Client: The target is a DUF370 domain-containing protein from Bacillota: MFIHLSNNESVSEKNIVGIFNLETASMQSDTREFLKQKQKELRTVSLGDDIPEAFVLCDDEYAETVYFTCISAKALAKRGQKAL

The starting antibody Fv is: VH: DVQLQESGPSLVKPSQTLSLTCSVTGDSIRGQEWSWIRKFPGNRLEYMGYVFTRRLKYYNPSLKSRISITRDTSKNQYYLDLNSVTTEDTATYYCANLALDYWGQGTLVTVSA VL: DIVLTQSPATLSVTPGNSVSLSCRASQSVNSYLHWYQQKSHESPRLLIKYASTRVSGIPSRFRGRGRGTRFRLSINSVETEDFGMYFCQQDKTDHETFGGGTKLEIK

Modelled complex:
Amino acid sequence: MFIHLSNNESVSEKNIVGIFNLETASMQSDTREFLKQKQKELRTVSLGDDIPEAFVLCDDEYAETVYFTCISAKALAKRGQKAL
Amino acid sequence: DVQLQESGPSLVKPSQTLSLTCSVTGDSIRGQEWSWIRKFPGNRLEYMGYVFTRRLKYYNPSLKSRISITRDTSKNQYYLDLNSVTTEDTATYYCANLALDYWGQGTLVTVSA
Amino acid sequence: DIVLTQSPATLSVTPGNSVSLSCRASQSVNSYLHWYQQKSHESPRLLIKYASTRVSGIPSRFRGRGRGTRFRLSINSVETEDFGMYFCQQDKTDHETFGGGTKLEIK
């Protein structure tokens, strides 16, 4: 089952570790440091040109990837519920 | 390949604001984010801060109340503003990517009456 | 703050000989320690990332090792182009810090 993170990008629901509101989660220094390290490793994908609302942490058998999306964390969570 | 170029005044008077621009060009700038570093006389390097995705930012606590880092994504330009400078802010200022593997050539800024 | 202490402050060497530079962190940075070279009138150049990973284009005579609080940069058979300043840097935290540097100079 796949969840759309944008018009052009979807991820397998089984690979999703978490869906996070960017503004509130990034208030924590551990979260900012984690996201900064992922950016330095080129393990981030920015979806769209607008200011992101959420990030989605995915983990497959090879790597962790962080997707920044303009779709809110609430909206993404509802998409996961529908896919069930 | 990424090219960074700092620009701005080389001389600033005490109590004024130091304003620098980093212009970024090249075919490898996609997905990169940027930061500012300065090197004092005597070879001491200081990490100044970054802004990532317009929501993630960090400023060195020693500069926190005086520093602002902003960007203009349409021009691939990144800005450093440092308020209320003193002679202790005399340094060579560099912009670099977040991983610090691409650096500009640096610009010497002297703070002098 | 994570303080990085580099030693020696100055290292004089005859070209062809090998050297080892030290960087000690005041607390663990795991493998988030990087090495830079800076020659006169140039910008810093990243040599080694994540303690031991040589950056593309860096000669194999440069080798980094270490983890936690103790790190070393080795240069086998120093060449005349290698003289200059060497800095370690940690980015385990947002408050990134640099060591005070080691000057590598001709003996």

Where do they meet?

Consultant: Mainly along a target helix bearing Arg32, Glu33, Leu35, Lys36, Gln37, Gln39 and Lys40, and at nearby Leu22, Glu23, Ile51, Pro52 and Phe68. The heavy chain supplies most of the packing, the light chain acidic partners for the basic residues. Numbering is sequential along each chain. All structures and binding changes here are computed, not measured.

Client: Is the interaction likely to be reinforced by heavy Phe52 to Tyr and Leu98 to Ile?

Consultant: No, likely undermined. Phe52, in CDR-H2, lies against target Leu35, Lys36, Gln39 and Phe68; Leu98, in CDR-H3, against Lys36, Gln39 and Lys40. Both mutations are conservative, yet the variant has no reliable placement. The starting design remains the incumbent.

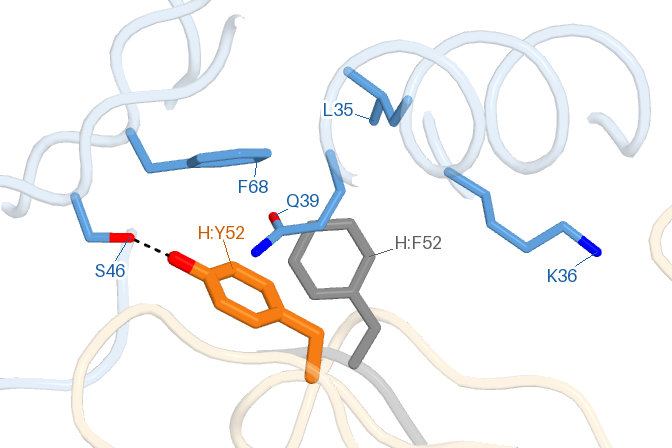
Heavy Phe52 to Tyr near target Leu35 and Phe68, with old side chains gray, new ones orange and target residues blue. In every panel, a dashed line is a polar contact in that particular model; the text goes by what most predictions agree on, which may be fewer bonds.

Client: How do heavy Gln32 to Lys, Glu33 to Met and Phe52 to Tyr affect recognition?

Consultant: Predicted recognition suffers greatly. In CDR-H1, Gln32 grazes target Gln39 and Leu42, while Glu33 rests on Gln39. With no trustworthy pose for the variant, contacts cannot explain the drop.

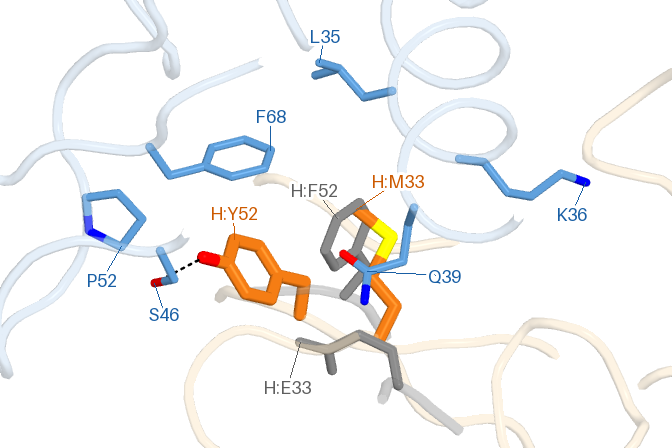
Heavy Phe52 to Tyr and Glu33 to Met near target Leu35, Lys36 and Gln39.

Client: Do heavy Gln32 to Lys, Phe52 to Tyr and Leu98 to Ile make a better or worse binder?

Consultant: A much worse one, by prediction, again without a clear pose. Adding Lys32 to the first pair deepens the loss, so the extra positive charge may be unhelpful in this combination.

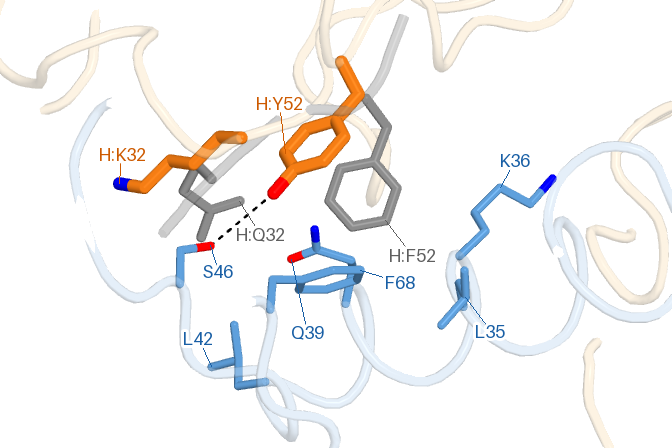
Heavy Phe52 to Tyr and Gln32 to Lys near target Gln39, Leu42 and Phe68.

Client: Would heavy Tyr50 to Trp, heavy Leu56 to Pro and light Tyr32 to Trp reinforce the interaction?

Consultant: No, likely badly undermined. The tyrosines lean on target Lys36 and Gln37 respectively, and Leu56 on Ser26, Arg32 and Leu35. Larger rings might crowd the helix, or proline distort CDR-H2, but the variant's position is uncertain.

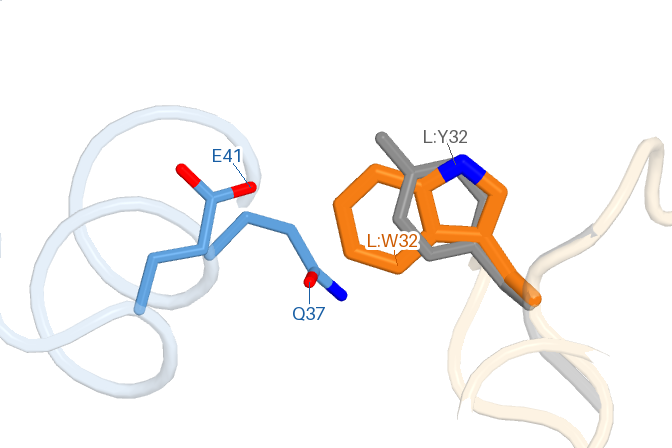
Light Tyr32 to Trp, overlaid on the earlier pose, near target Gln37 and Glu41.

Client: What happens to recognition with heavy Glu33 to Tyr, heavy Tyr50 to Lys and light Asp91 to Met?

Consultant: It is expected to suffer severely, and no dependable pose emerges. Methionine cannot keep Asp91's salt bridge to target Lys40, and Lys50 would put a positive charge beside target Lys36. Either could contribute.

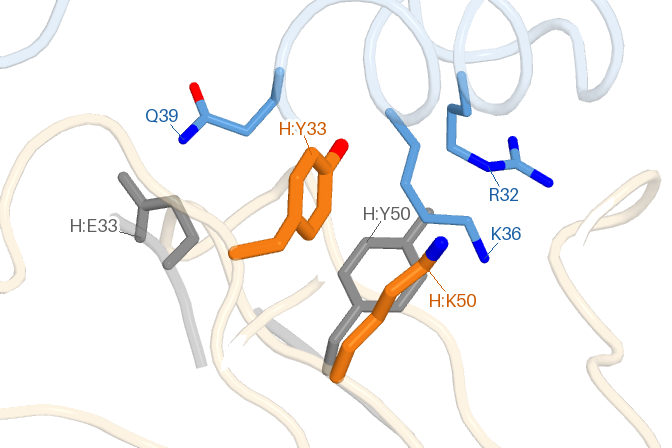
Heavy Glu33 to Tyr and Tyr50 to Lys, overlaid on the earlier pose, near target Lys36 and Gln39.

Client: Better or worse with heavy Arg54 to Ile and Leu98 to Gln?

Consultant: A far worse binder in the model, with its placement unresolved. Arg54 lies against target Ile51. Leu98 covers the hydrocarbon stems of target Lys36 and Lys40, a job polar glutamine may do poorly.

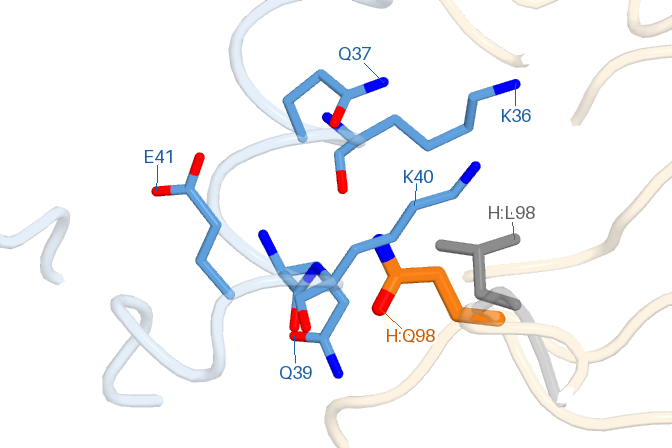
Heavy Leu98 to Gln, overlaid on the earlier pose, near target Lys36, Gln39 and Lys40.

Client: Is binding reinforced by heavy Leu56 to Phe, heavy Leu98 to Gly and light Asp91 to Glu?

Consultant: No, likely much weakened, with no convincing pose. Glycine removes the side chain covering those lysines, phenylalanine adds bulk near target Leu35, and glutamate lengthens Lys40's partner. Their effects cannot be separated.

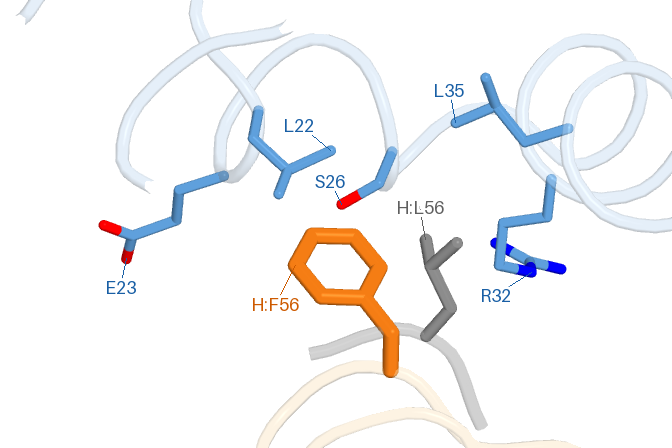
Heavy Leu56 to Phe, overlaid on the earlier pose, near target Ser26, Arg32 and Leu35.

Client: How does recognition respond to heavy Glu33 to Met, Phe52 to Tyr and Leu98 to Ile?

Consultant: Predicted recognition improves, and this becomes the incumbent. Where Glu33 reaches only target Gln39, Met33 also covers Leu35 and Lys36. Tyr52 leaves that helix, hydrogen-bonds to target Ser46 and lies against Pro52 and Phe68. Ile98 keeps leucine's partners.

Only Met33 distinguishes this from the first variant, so it makes the difference here, perhaps by filling the hydrophobic surface Tyr52 vacates. It is no guarantee, since the second variant also carries it.

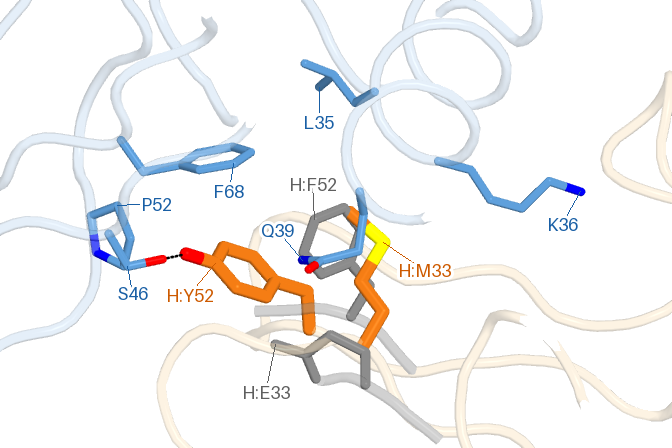
Heavy Phe52 to Tyr and Glu33 to Met near target Leu35, Lys36, Ser46 and Phe68.

Client: From that incumbent, do heavy Tyr50 to Asp and light Tyr32 to Phe give a better or worse binder?

Consultant: A far worse one is predicted, with no settled pose. Aspartate offers target Lys36 an opposite charge but removes the ring supporting it, while phenylalanine drops a hydroxyl near Gln37. Charge may be a poor substitute for that packing.

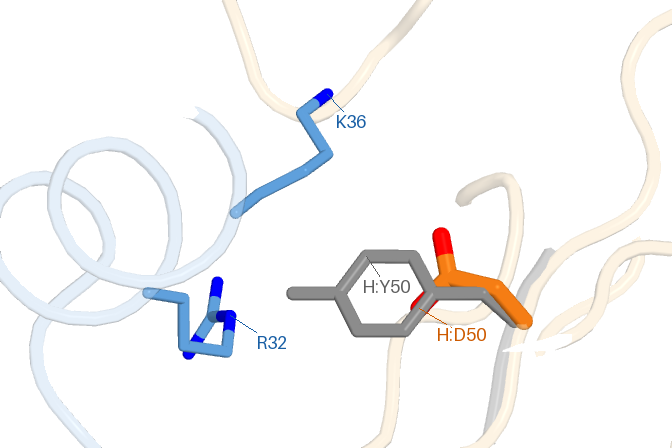
Heavy Tyr50 to Asp, overlaid on the earlier pose, near target Arg32 and Lys36.

Client: Would heavy Tyr58 to Arg, heavy Ile98 to Met and light Asp94 to Gly reinforce the interaction?

Consultant: No, likely severely undermined, and the docking is unclear. Glycine forfeits Asp94's salt bridges to target Arg32 and Lys36. Tyr58 only brushes Arg32, but arginine there could repel it. Met98 also reshapes the side chain against the helix.

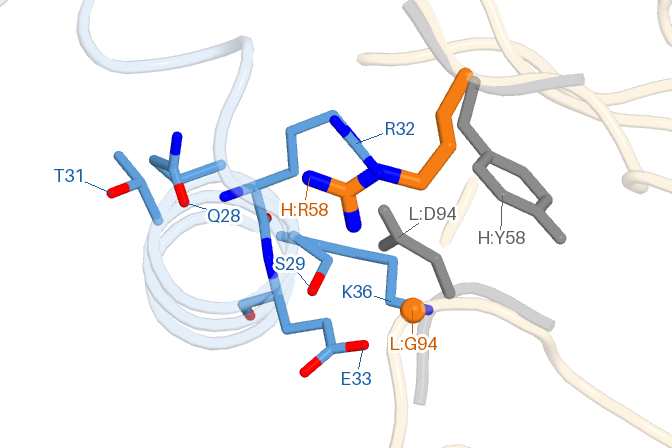
Light Asp94 to Gly and heavy Tyr58 to Arg, overlaid on the earlier pose, near target Arg32 and Lys36.

Client: What do heavy Gln32 to Lys and Lys57 to Leu do for recognition?

Consultant: It improves in the model, and both mutations join the incumbent. Before and after, position 32 just skims target Gln39 and position 57 target Arg32, so contacts don't explain the gain. Removing a positive charge near Arg32 might help, but neither mutation is isolated.

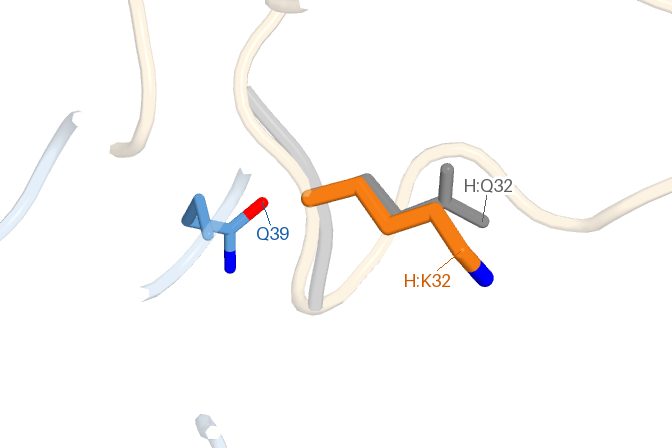
Heavy Gln32 to Lys beside target Gln39.

Client: Better or worse with light Val55 to Ala, His95 to Pro and Glu96 to Asp?

Consultant: Neither; predicted binding stays comparable, and the incumbent stands. Positions 55 and 95 have no lasting hold on the target. Glu96 bridges target Lys36 and Lys40, whereas the shorter aspartate reaches only Lys36. That second bridge seems dispensable, perhaps because light Asp91 also pairs with Lys40.

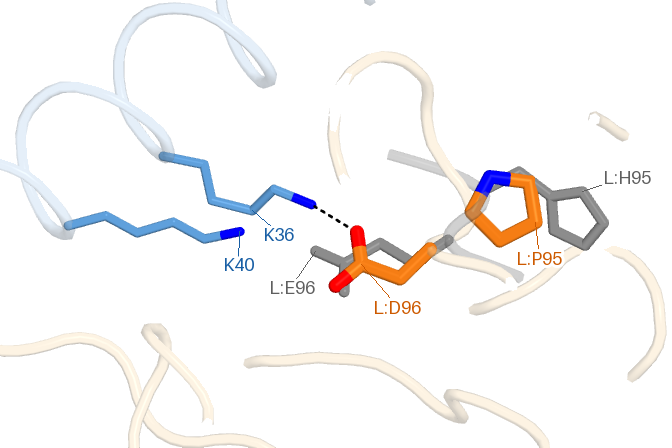
Light Glu96 to Asp and His95 to Pro near target Lys36 and Lys40.

Client: Is the interaction reinforced by heavy Tyr50 to His, Arg55 to Lys and Leu57 to Trp?

Consultant: No, likely undermined. His50 still meets target Lys36, and Trp57 hardly reaches Arg32. Lys55 keeps the salt bridge to target Glu53 but loses the one to Glu23 and a hydrogen bond to Pro52's backbone. Light Asp94 also loses its bridge to Lys36, so the cost may lie around that lysine.

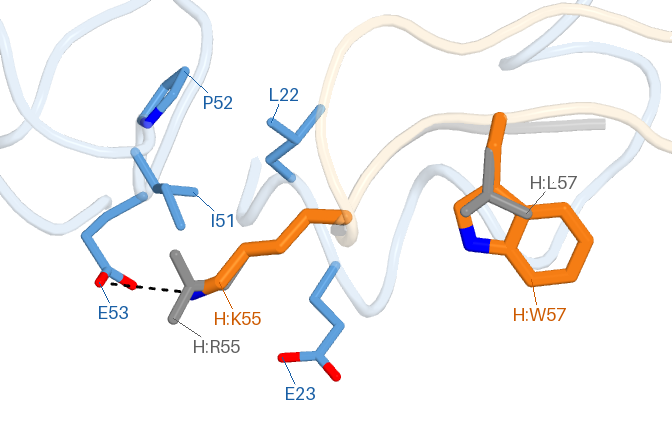
Heavy Arg55 to Lys and Leu57 to Trp near target Glu23, Pro52 and Glu53.

Client: How is recognition affected by heavy Tyr52 to Phe and Arg54 to Asn?

Consultant: It looks essentially the same in the predictions, so neither is kept. Phe52 gives up the hydrogen bond to target Ser46 but lies against Pro52 and Phe68. Asn54 loses a faint contact with Ile51. The ring seems to matter more than its hydroxyl.

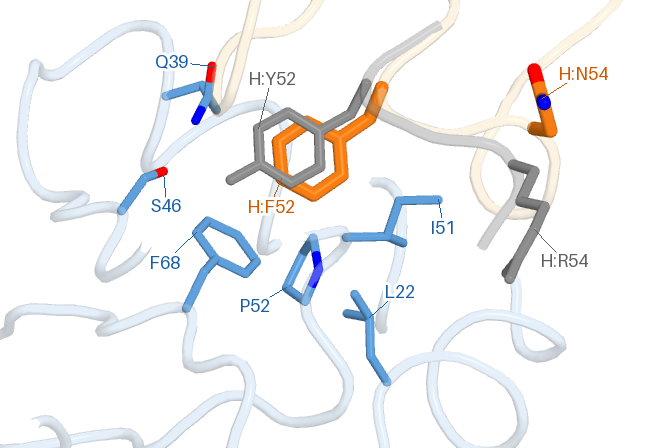
Heavy Tyr52 to Phe and Arg54 to Asn near target Ser46, Ile51 and Phe68.

Client: Do heavy Met33 to Glu, Tyr52 to Phe and Ile98 to Leu make a better or worse binder?

Consultant: A much worse one is expected, lacking a credible pose. These reversions leave only heavy Lys32 and Leu57 changed from the start. Since Phe52 is tolerated in the previous variant, the loss probably involves Met33's coverage of target Leu35 and Lys36, Ile98's fit, or both.

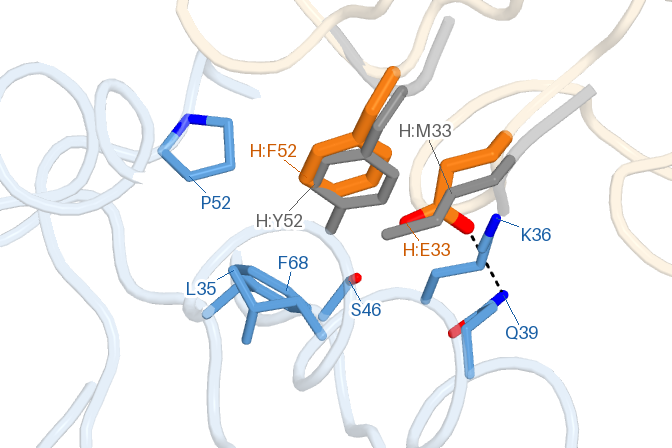
Heavy Tyr52 to Phe and Met33 to Glu near target Leu35, Lys36 and Gln39.

Client: Would heavy Tyr52 to Lys, Arg54 to Lys and Arg55 to Pro reinforce binding?

Consultant: No, likely greatly undermined. Lys52 hydrogen-bonds to target Gln39 and Ser46 and still meets Phe68, while Lys54 remains peripheral. Pro55 retains only target Leu22, losing Ile51, both salt bridges and its hydrogen bonds. Proline lacks a backbone NH and may reshape the loop; losing the ring at 52 could also hurt.

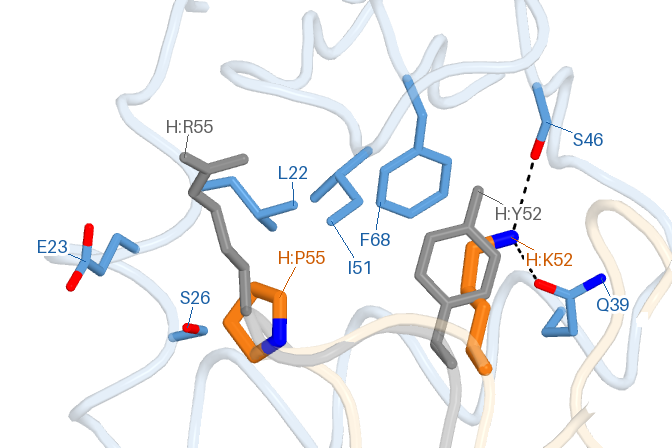
Heavy Arg55 to Pro and Tyr52 to Lys near target Leu22, Glu23, Ser46 and Phe68.

Client: What about recognition with light Tyr32 to Phe, Thr93 to Ile and Asp94 to Thr?

Consultant: Predicted recognition suffers. Phe32 scarcely touches target Gln37, and Ile93 loses a backbone hydrogen bond to Lys36. Thr94 avoids aspartate's like-charge encounter with target Glu33 and hydrogen-bonds to Glu33 and Lys36, but that may not repay the lost salt bridges to Arg32 and Lys36.

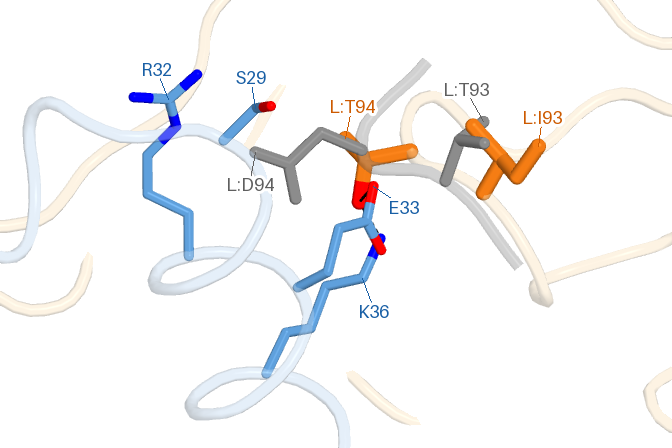
Light Asp94 to Thr and Thr93 to Ile near target Arg32, Glu33 and Lys36.

Client: Better or worse with heavy Arg55 to Ile and light Tyr32 to Ser?

Consultant: Neither; it stays comparable in the model, and the incumbent holds. Ile55 sheds arginine's salt bridges and hydrogen bonds yet still rests on target Leu22, Glu23 and Ile51, suggesting that packing can suffice there. Ser32 lets go of target Gln37, which gains a hydrogen bond from light Tyr50.

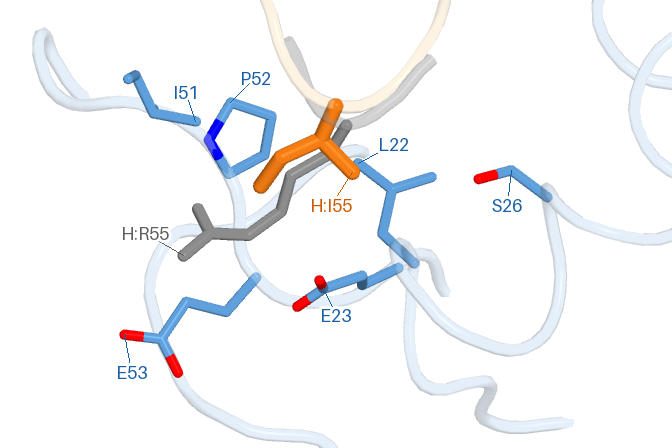
Heavy Arg55 to Ile near target Leu22, Glu23 and Ile51.

Client: Which design is best overall?

Consultant: The one with heavy Lys32, Met33, Tyr52, Leu57 and Ile98 and the original light chain. It is predicted to bind far better than the start, with moderate confidence in its interface: VH: DVQLQESGPSLVKPSQTLSLTCSVTGDSIRGKMWSWIRKFPGNRLEYMGYVYTRRLLYYNPSLKSRISITRDTSKNQYYLDLNSVTTEDTATYYCANIALDYWGQGTLVTVSA VL: DIVLTQSPATLSVTPGNSVSLSCRASQSVNSYLHWYQQKSHESPRLLIKYASTRVSGIPSRFRGRGRGTRFRLSINSVETEDFGMYFCQQDKTDHETFGGGTKLEIK

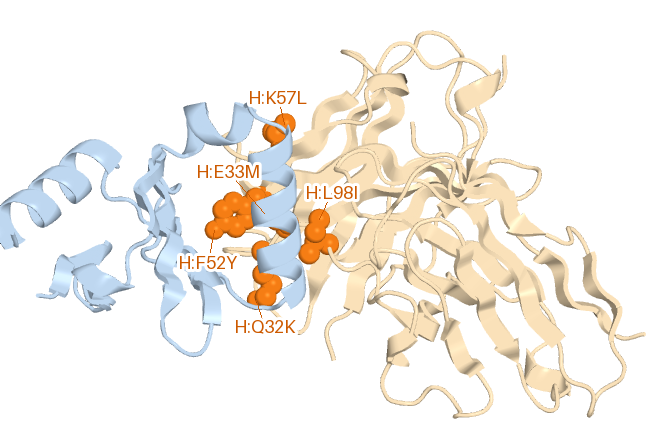
The final complex, with the target pale blue, the binder pale orange and side chains that differ from the start as orange spheres.

Client: What does this target want from a binder?

Consultant: The predictions favor hydrophobic cover for its helix, flanked by acids. On the heavy chain, that means Met33 with Ile98 over target Leu35, Lys36, Gln39 and Lys40, Tyr50 against Lys36, Leu56 against Leu35, and an aromatic ring at 52 beside Phe68. Position 55 appears to need a side chain spanning target Leu22 and Ile51, not necessarily a charged one. On the light chain, Asp91, Asp94 and an acid at 96 answer target Arg32, Lys36 and Lys40.

They disfavor variants that remove those acids, replace heavy Tyr50, put proline in CDR-H2, or make heavy 98 tiny or polar. These lessons come from combined mutations, and context matters: heavy Lys32 and Tyr52 each appear in both gains and losses.